The site on this target, a restriction endonuclease sequence from an unclassified Frondihabitans, poses a problem of mixed chemistry. A small hydrophobic patch lies among arginines, a lysine, acidic residues and a serine-rich loop, so a binder must cover nonpolar surface while accommodating charges of both signs.

Target sequence: MAMGDSSNSSSGMQFRSGVVDFLEASGVPVERVKSPGRFKLSEAISEDRPRGDIQGVEGWVINTRARPLNTIAQGDDEAKRDAEHDGAPYAATIWRRPGGKLKDSLVVLDISAFSDLLRRDLERVEL

Starting binder sequence: SMRDFLREDLGELQLGIDIMRKIAKNGEDRALIRQQEALYAQVEAFLARPDNGDDEEVDKLMDGIEILNRQALRKIEAQ

The two are predicted to dock like this:
Amino acid sequence: MAMGDSSNSSSGMQFRSGVVDFLEASGVPVERVKSPGRFKLSEAISEDRPRGDIQGVEGWVINTRARPLNTIAQGDDEAKRDAEHDGAPYAATIWRRPGGKLKDSLVVLDISAFSDLLRRDLERVEL
Amino acid sequence: SMRDFLREDLGELQLGIDIMRKIAKNGEDRALIRQQEALYAQVEAFLARPDNGDDEEVDKLMDGIEILNRQALRKIEAQ
């Protein structure tokens, strides 16, 4: 079964695929896996498998959500636990905006991660 | 199909129930099991109906399974 063919009506899997396409086109080194995982408990209890929805971005757990935005805090908690499990310093969740374009998607970080990234960006520009 | 993905996720929900029944120690754990069982019954009832192509409901049910299985994962990891 091809995810793109039958998944025009599946918002969660379609959104994740779109985010991968966007990040790749933007120069982010996302890994193209043949069956990018939905969350599966059977796989998550394996110590050998990284947990993030989007793979290949060293140091990050990146999850995608096409759920109502009132669950943002829960999604943030989930991404941070996944990052803790993987030993990744950064966790982000990318949220679909209802009625919005993919480029309008929201990225949720906690303020500590955002501050760290902003500081690093300012240091890069000065050097 | 989307219903095939939901059937796979129903198996994942059953796994979560089975594990939680083994490790449950308090009222919060037992409340999670009740939520898992209620969702399981809801998904079974949905799948018993003919496929009318309502992928929005499939998406909602799959999201619900993920939410509850992530809660189960937190409790498993706390062991």
């Amino acid at each position: 079964m091809a995810m793109g063919d039958s998944s025009n009506s599946s918002s969660g899997m379609q959104f994740r695929s779109g985010v991968v396409d966007f990040l790749e086109a933007s120069g982010v080194p996302v890994e193209r896996v043949k069956s990018p995982g939905r969350f599966k408990l059977s796989e998550a209890i394996s110590e050998d498998r990284p947990r993030g929805d989007i793979q290949g971005v060293e140091g990050w757990v990146i999850n995608t959500r096409a759920r109502p935005l009132n669950t943002i805090a829960q999604g943030d908690d989930e991404a941070k636990r996944d990052a803790e499990h993987d030993g990744a310093p950064y966790a982000a969740t990318i949220w679909r905006r209802p009625g919005g374009k993919l480029k309008d998607s929201l990225v949720v970080l906690d303020i500590s991660a955002f501050s760290d990234l902003l500081r690093r960006d300012l240091e890069r520009v000065e050097l | 199909s989307m219903r095939d993905f939901l059937r796979e996720d129903l198996g994942e929900l059953q796994l979560g129930i089975d594990i939680m029944r083994k490790i449950a120690k308090n009222g919060e754990d037992r409340a999670l099991i009740r939520q898992q069982e209620a969702l399981y019954a809801q998904v079974e009832a949905f799948l018993a109906r003919p496929d009318n192509g309502d992928d929005e409901e499939v998406d909602k049910l799959m999201d619900g399974i993920e939410i509850l299985n992530r809660q189960a994962l937190r409790k498993i990891e706390a062991q």

The 79-residue minibinder meets the site with its first and third helices. Each design is made from the best one so far, called the template, and compared with it. All structures and binding outcomes here are computational predictions, not measurements.

## Design 1: D63E+G64A

Binder Asp63 only grazes target Arg67, and Gly64 has no steady contact. In short, D63E+G64A is predicted to bind better, and it becomes the template. Glu63 lies against Arg67 and forms a salt bridge, while Ala64 stays clear of the target. Glutamate's longer reach and alanine's preference for helices may both contribute.

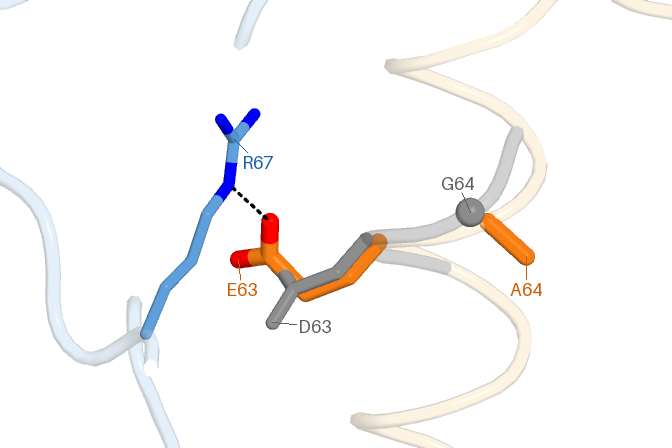
D63E+G64A near target Arg67, with old side chains gray, new ones orange and target residues blue. Dashes in these pictures mark polar contacts in a single prediction; only those that persist from model to model count as bonds in the text.

## Design 2: D59H+I67W

Binder Asp59 rests on target Ser10 and Ser11 and hydrogen-bonds to the Gly12 backbone; binder Ile67 touches target Arg67. Against the template, this variant loses heavily on predicted affinity. Neither new residue holds a contact, the pose shifts, and binder Glu66 loses its salt bridges. Either larger ring might be responsible.

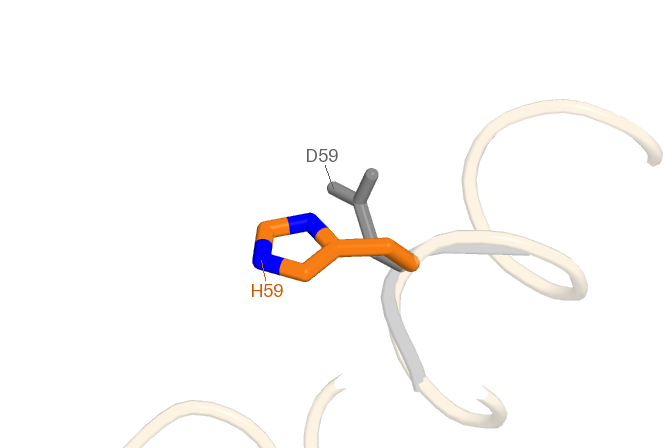
D59H, with the old binder laid onto the new pose and no target residue close enough to draw.

## Design 3: L15Q

Binder Leu15, in the first helix, lies against target Leu41 and Ser42. Predicted binding after L15Q is on par with the template's, and the edit is not kept. Gln15 retains only the Ser42 contact, suggesting that the hydrophobic contact with Leu41 is dispensable here.

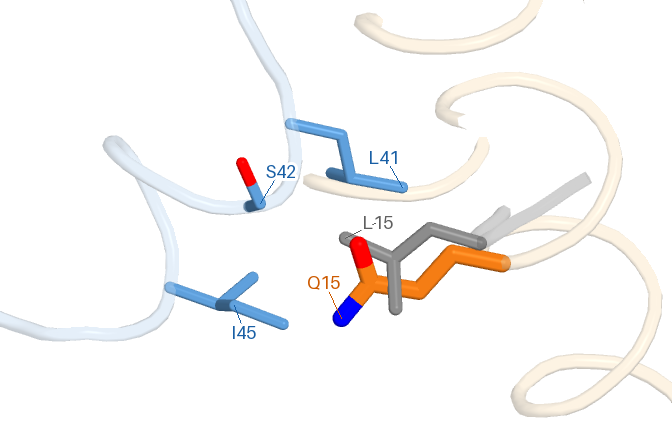
L15Q beside target Leu41, Ser42 and Ile45.

## Design 4: D9M+E77K

Binder Asp9 forms a salt bridge with target Arg38, as binder Glu77 does with target Arg51. The verdict on D9M+E77K is that predicted binding weakens. In a shifted pose, Met9 touches target Ser35 and Arg38, Lys77 finds no steady partner, and binder Glu8 also loses its salt bridges. Removing two acids that face basic target residues probably explains the decline.

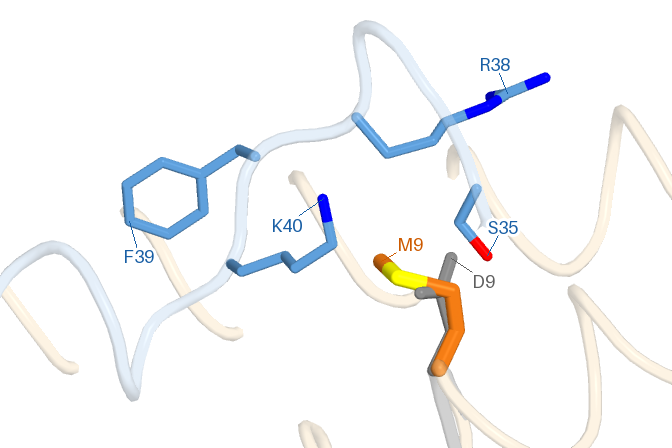
D9M near target Ser35, Arg38, Phe39 and Lys40, with the old binder laid onto the new pose.

## Design 5: E8Q+E63S

Binder Glu8 pairs with target Arg38 and Lys40, and binder Glu63 with target Arg67. The variant falls far behind the template in modelled affinity. Gln8 offers only a hydrogen bond to Arg38, and Ser63 merely brushes target Ser6 and Ser9. Lost charge pairing is the likely cause, though the two edits cannot be separated.

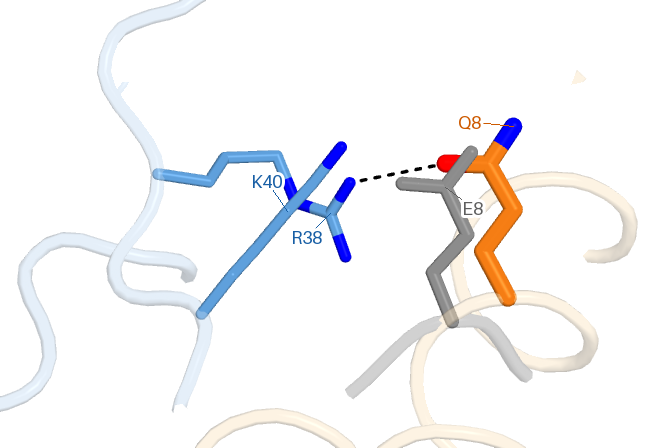
E8Q beside target Arg38 and Lys40.

## Design 6: L15T+I19F

Binder Leu15 contacts target Leu41 and Ser42, while binder Ile19 scarcely reaches target Ile45. Binding after L15T+I19F is predicted to be worse than the template's. Phe19 settles on Ile45, but Thr15 only skims Leu41 and the pose moves. Since glutamine is tolerated at 15, threonine's short, branched side chain or the added ring may be the difficulty.

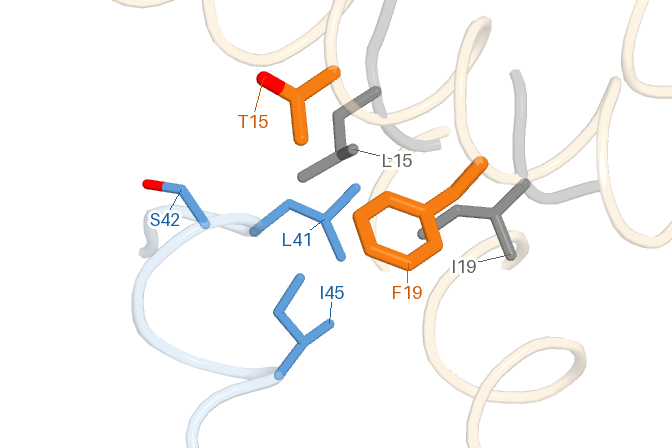
L15T+I19F near target Leu41, Ser42 and Ile45.

## Design 7: E66N

Binder Glu66, in the third helix, lies on target Phe39 and bridges to Arg65 and Arg67, with the like-charged target Glu78 nearby. For E66N, binding is expected to be much weaker. No reliable pose emerges, so new contacts cannot be described. Asparagine gives up both charge and length, and either could matter.

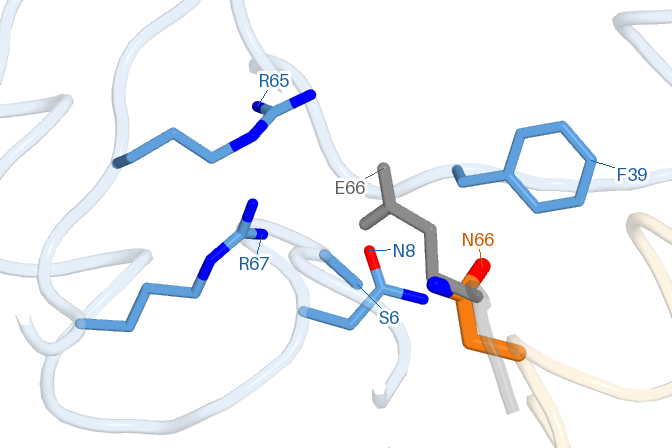
E66N with target Ser6, Asn8, Phe39, Arg65 and Arg67.

## Design 8: E66D

This edit shortens the same Glu66, the partner of target Phe39, Arg65 and Arg67, while keeping its charge. Against the template, E66D loses on predicted affinity. Asp66 makes neither salt bridge and hardly meets Phe39. The decline is milder than with asparagine, suggesting that charge helps but needs glutamate's reach.

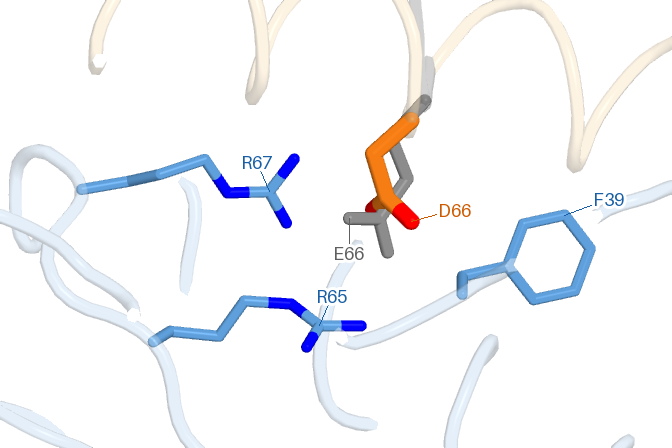
E66D beside target Phe39, Arg65 and Arg67.

## Design 9: E12T+L15Y

Binder Glu12 lies along target Lys40 and hydrogen-bonds to the Leu41 and Ser42 backbone and the Ser42 side chain. Binder Leu15 touches those last two residues. Computed binding after E12T+L15Y is worse than the template's. Tyr15 adds contact with target Ile45, but Thr12 makes none of the hydrogen bonds, a loss that plausibly outweighs the extra packing.

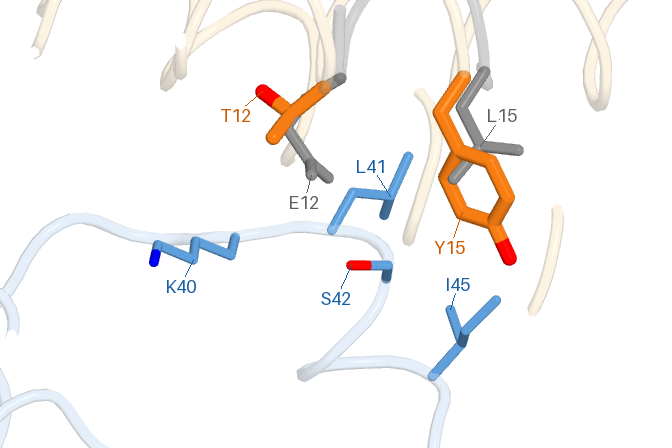
E12T+L15Y near target Lys40, Leu41, Ser42 and Ile45.

## Design 10: N52S+R74Y

Binder Asn52 sits in a loop without steady target contact, and binder Arg74 presses against the like-charged target Arg81. In brief, N52S+R74Y is predicted to bind better, and both edits enter the template. Ser52 remains off the interface, while Tyr74 lies on target Glu78 and Arg81, probably replacing repulsion with useful packing. The gain comes even though binder Glu66 loses both salt bridges.

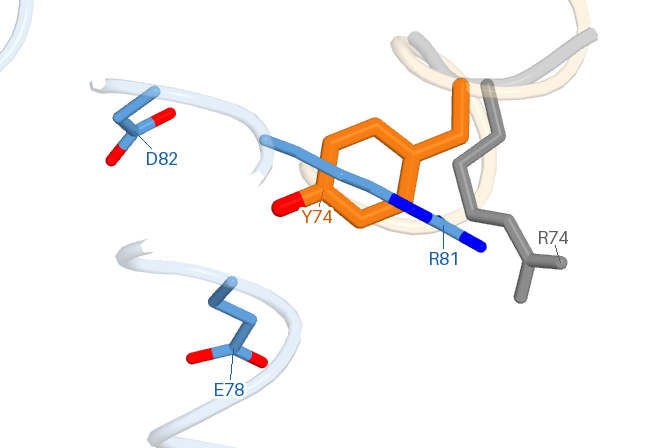
R74Y beside target Glu78, Arg81 and Asp82.

## Design 11: M62L+R70E

Binder Met62 touches target Arg38. Binder Arg70 contacts target Phe39 and Glu78 and forms salt bridges with Asp53 and Asp82, although target Arg65 is close. The variant trails the template by a wide margin in predicted affinity, and its pose is too uncertain to interpret. Placing glutamate among acids is a plausible cause, but Leu62 may share the blame.

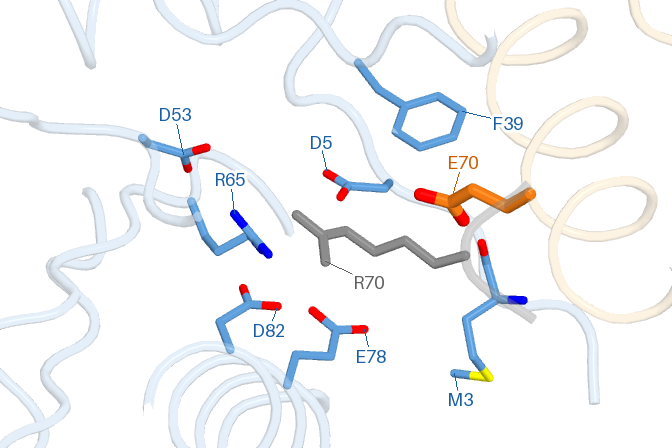
R70E with target Met3, Asp5, Phe39, Asp53, Arg65, Glu78 and Asp82.

## Design 12: F5N

Binder Phe5, early in the first helix, rests on target Met13 and Arg38. Binding after F5N is predicted to be far better than the template's, and the edit is carried forward. Asn5 touches only Arg38, and binder Asn69 loses contact with target Phe39. These contacts do not explain the gain; a small polar residue may simply suit this charged spot better.

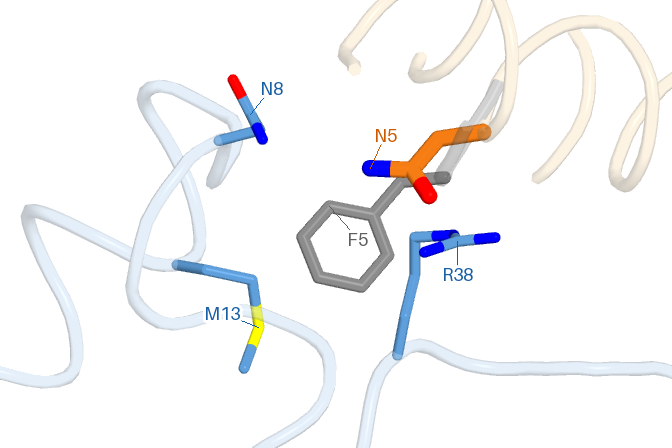
F5N near target Asn8, Met13 and Arg38.

## Design 13: Y74R

Binder Tyr74 lies against target Glu78 and Arg81, and this edit restores the original arginine. The short answer for Y74R is a large drop in predicted binding. Arg74 holds no steady contact, the pose shifts, and binder Asp59 loses its hydrogen bonds to target Ser11. Because Ser52 is still present, the result points to tyrosine as the main benefit in design 10.

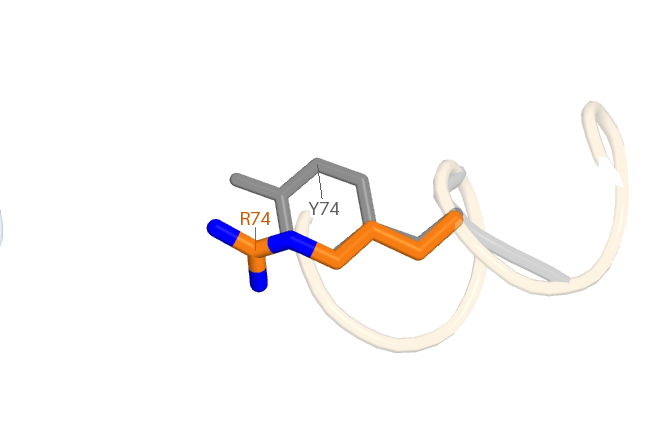
Y74R, with the old binder laid onto the new pose and no target residue near enough to show.

## Design 14: E12Y+Q71K

Binder Glu12 touches target Lys40 and hydrogen-bonds to Leu41 and Ser42; binder Gln71 grazes target Gln74. Against the template, the variant loses badly on computed affinity. Tyr12 covers the same three residues without hydrogen bonds, binder Glu8 loses its bridge to Lys40, and Lys71 remains peripheral. As in design 9, packing seems a poor substitute for the carboxylate, though neither design isolates that edit.

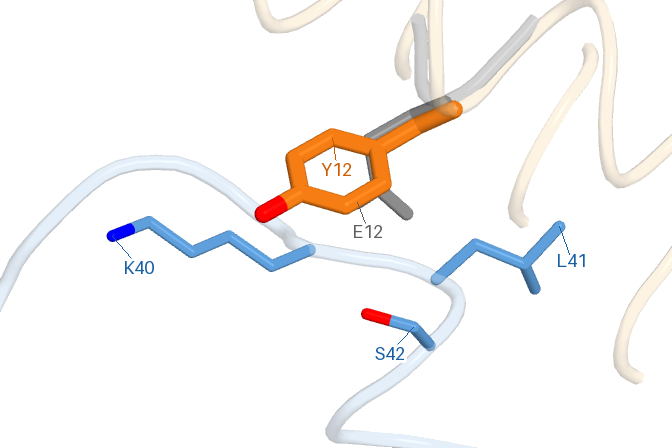
E12Y beside target Lys40, Leu41 and Ser42.

## Design 15: E66F

In the current template, binder Glu66 touches only target Phe39. Modelled binding after E66F is far worse than the template's. Phe66 contacts target Phe39 and Arg65, but binder Leu15, Met62 and Ile67 each lose a contact. Together with the asparagine and aspartate results, this suggests that a long, flexible acid suits these basic surroundings even without steady salt bridges.

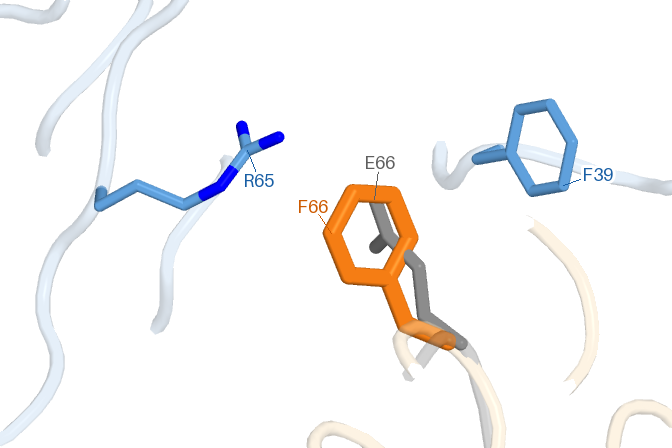
E66F beside target Phe39 and Arg65.

## Design 16: G16A

Binder Gly16, in the first helix, lies just within reach of target Leu41. For G16A, predicted binding is essentially unchanged, and the template stays. Ala16 is equally marginal, and binder Leu15 loses its contact with Leu41. The methyl group appears to be tolerated without adding useful packing.

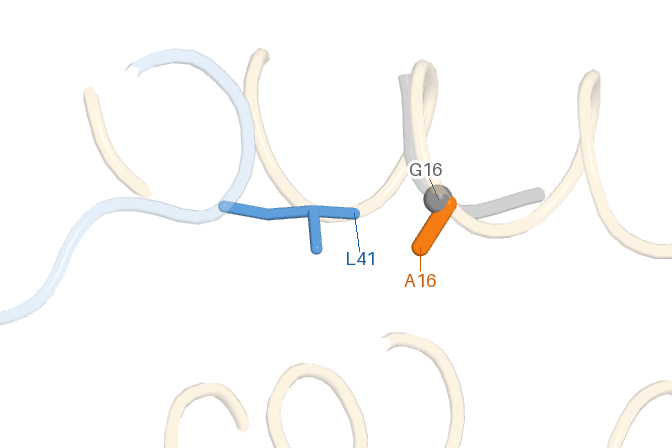
G16A near target Leu41.

## Design 17: D9N+N69P

Binder Asp9 pairs with target Arg38, and binder Asn69 lies on target Leu41. The variant is well behind the template on expected affinity and has no dependable pose. Asparagine removes a charge, while proline probably disrupts the third helix by removing a backbone hydrogen-bond donor. Either could account for the result.

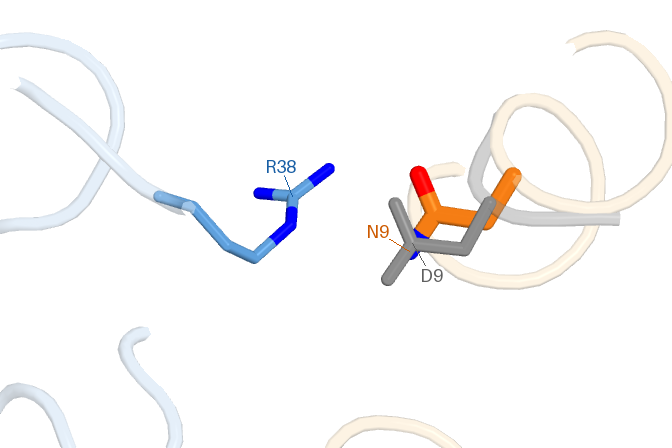
D9N near target Arg38, with the variant laid onto the earlier design's pose.

## Design 18: E77K

Binder Glu77, near the end of the third helix, forms a salt bridge with target Arg51. Predicted binding after E77K alone is far worse than the template's. Lys77 instead touches target Ile45 and hydrogen-bonds to its backbone, while binder Arg70 loses its bridge to target Asp82. Reversing the charge near Arg51 is the likely cost, consistent with design 4.

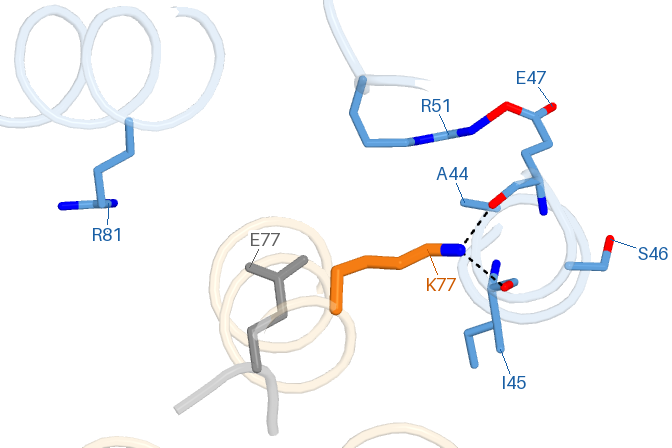
E77K with target Ala44, Ile45, Ser46, Glu47, Arg51 and Arg81.

## The final design

The best overall is design 12, which carries F5N+N52S+D63E+G64A+R74Y. It is predicted to bind far better than the starting binder, with a confidently modelled interface.

Final binder sequence: SMRDNLREDLGELQLGIDIMRKIAKNGEDRALIRQQEALYAQVEAFLARPDSGDDEEVDKLMEAIEILNRQALYKIEAQ

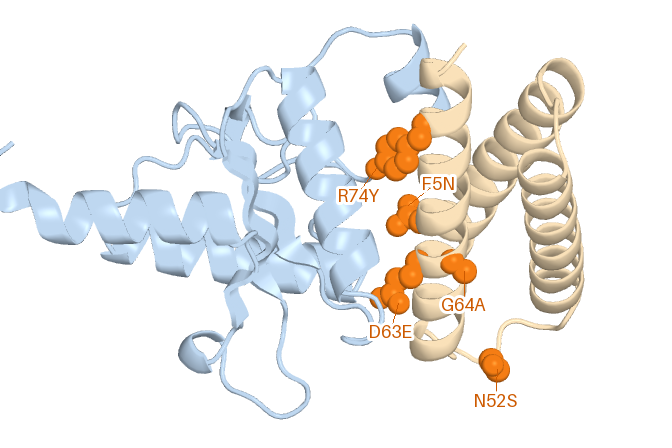
The final complex, with the target pale blue, the binder pale orange and side chains that differ from the start as orange spheres.

## What the target asks of a binder

The predictions favor acids facing the target's basic residues. Single edits support glutamate at binder position 66, beside target Phe39, and at 77, opposite target Arg51. Paired edits suggest keeping binder Glu8 and Asp9 at target Arg38 and Lys40, Glu12 at the Leu41 and Ser42 backbone, Asp59 at the serine-rich stretch, and Glu63 at Arg67. Binder Arg70, which reaches target Asp82, appears to need its positive charge.

Two uncharged choices stand out: asparagine over phenylalanine at binder position 5, and tyrosine over arginine at 74, against target Glu78 and Arg81. Binder Leu73 covers target Phe39, Leu41 and Ala44 but is untested, while positions 15 and 16 tolerate modest changes.

The predictions discourage positive charge facing target Arg51 or Arg81, shortening or neutralizing the interface acids, and probably proline within the third helix. They also disfavor trading those acids for aromatic rings, even when the ring makes new contacts.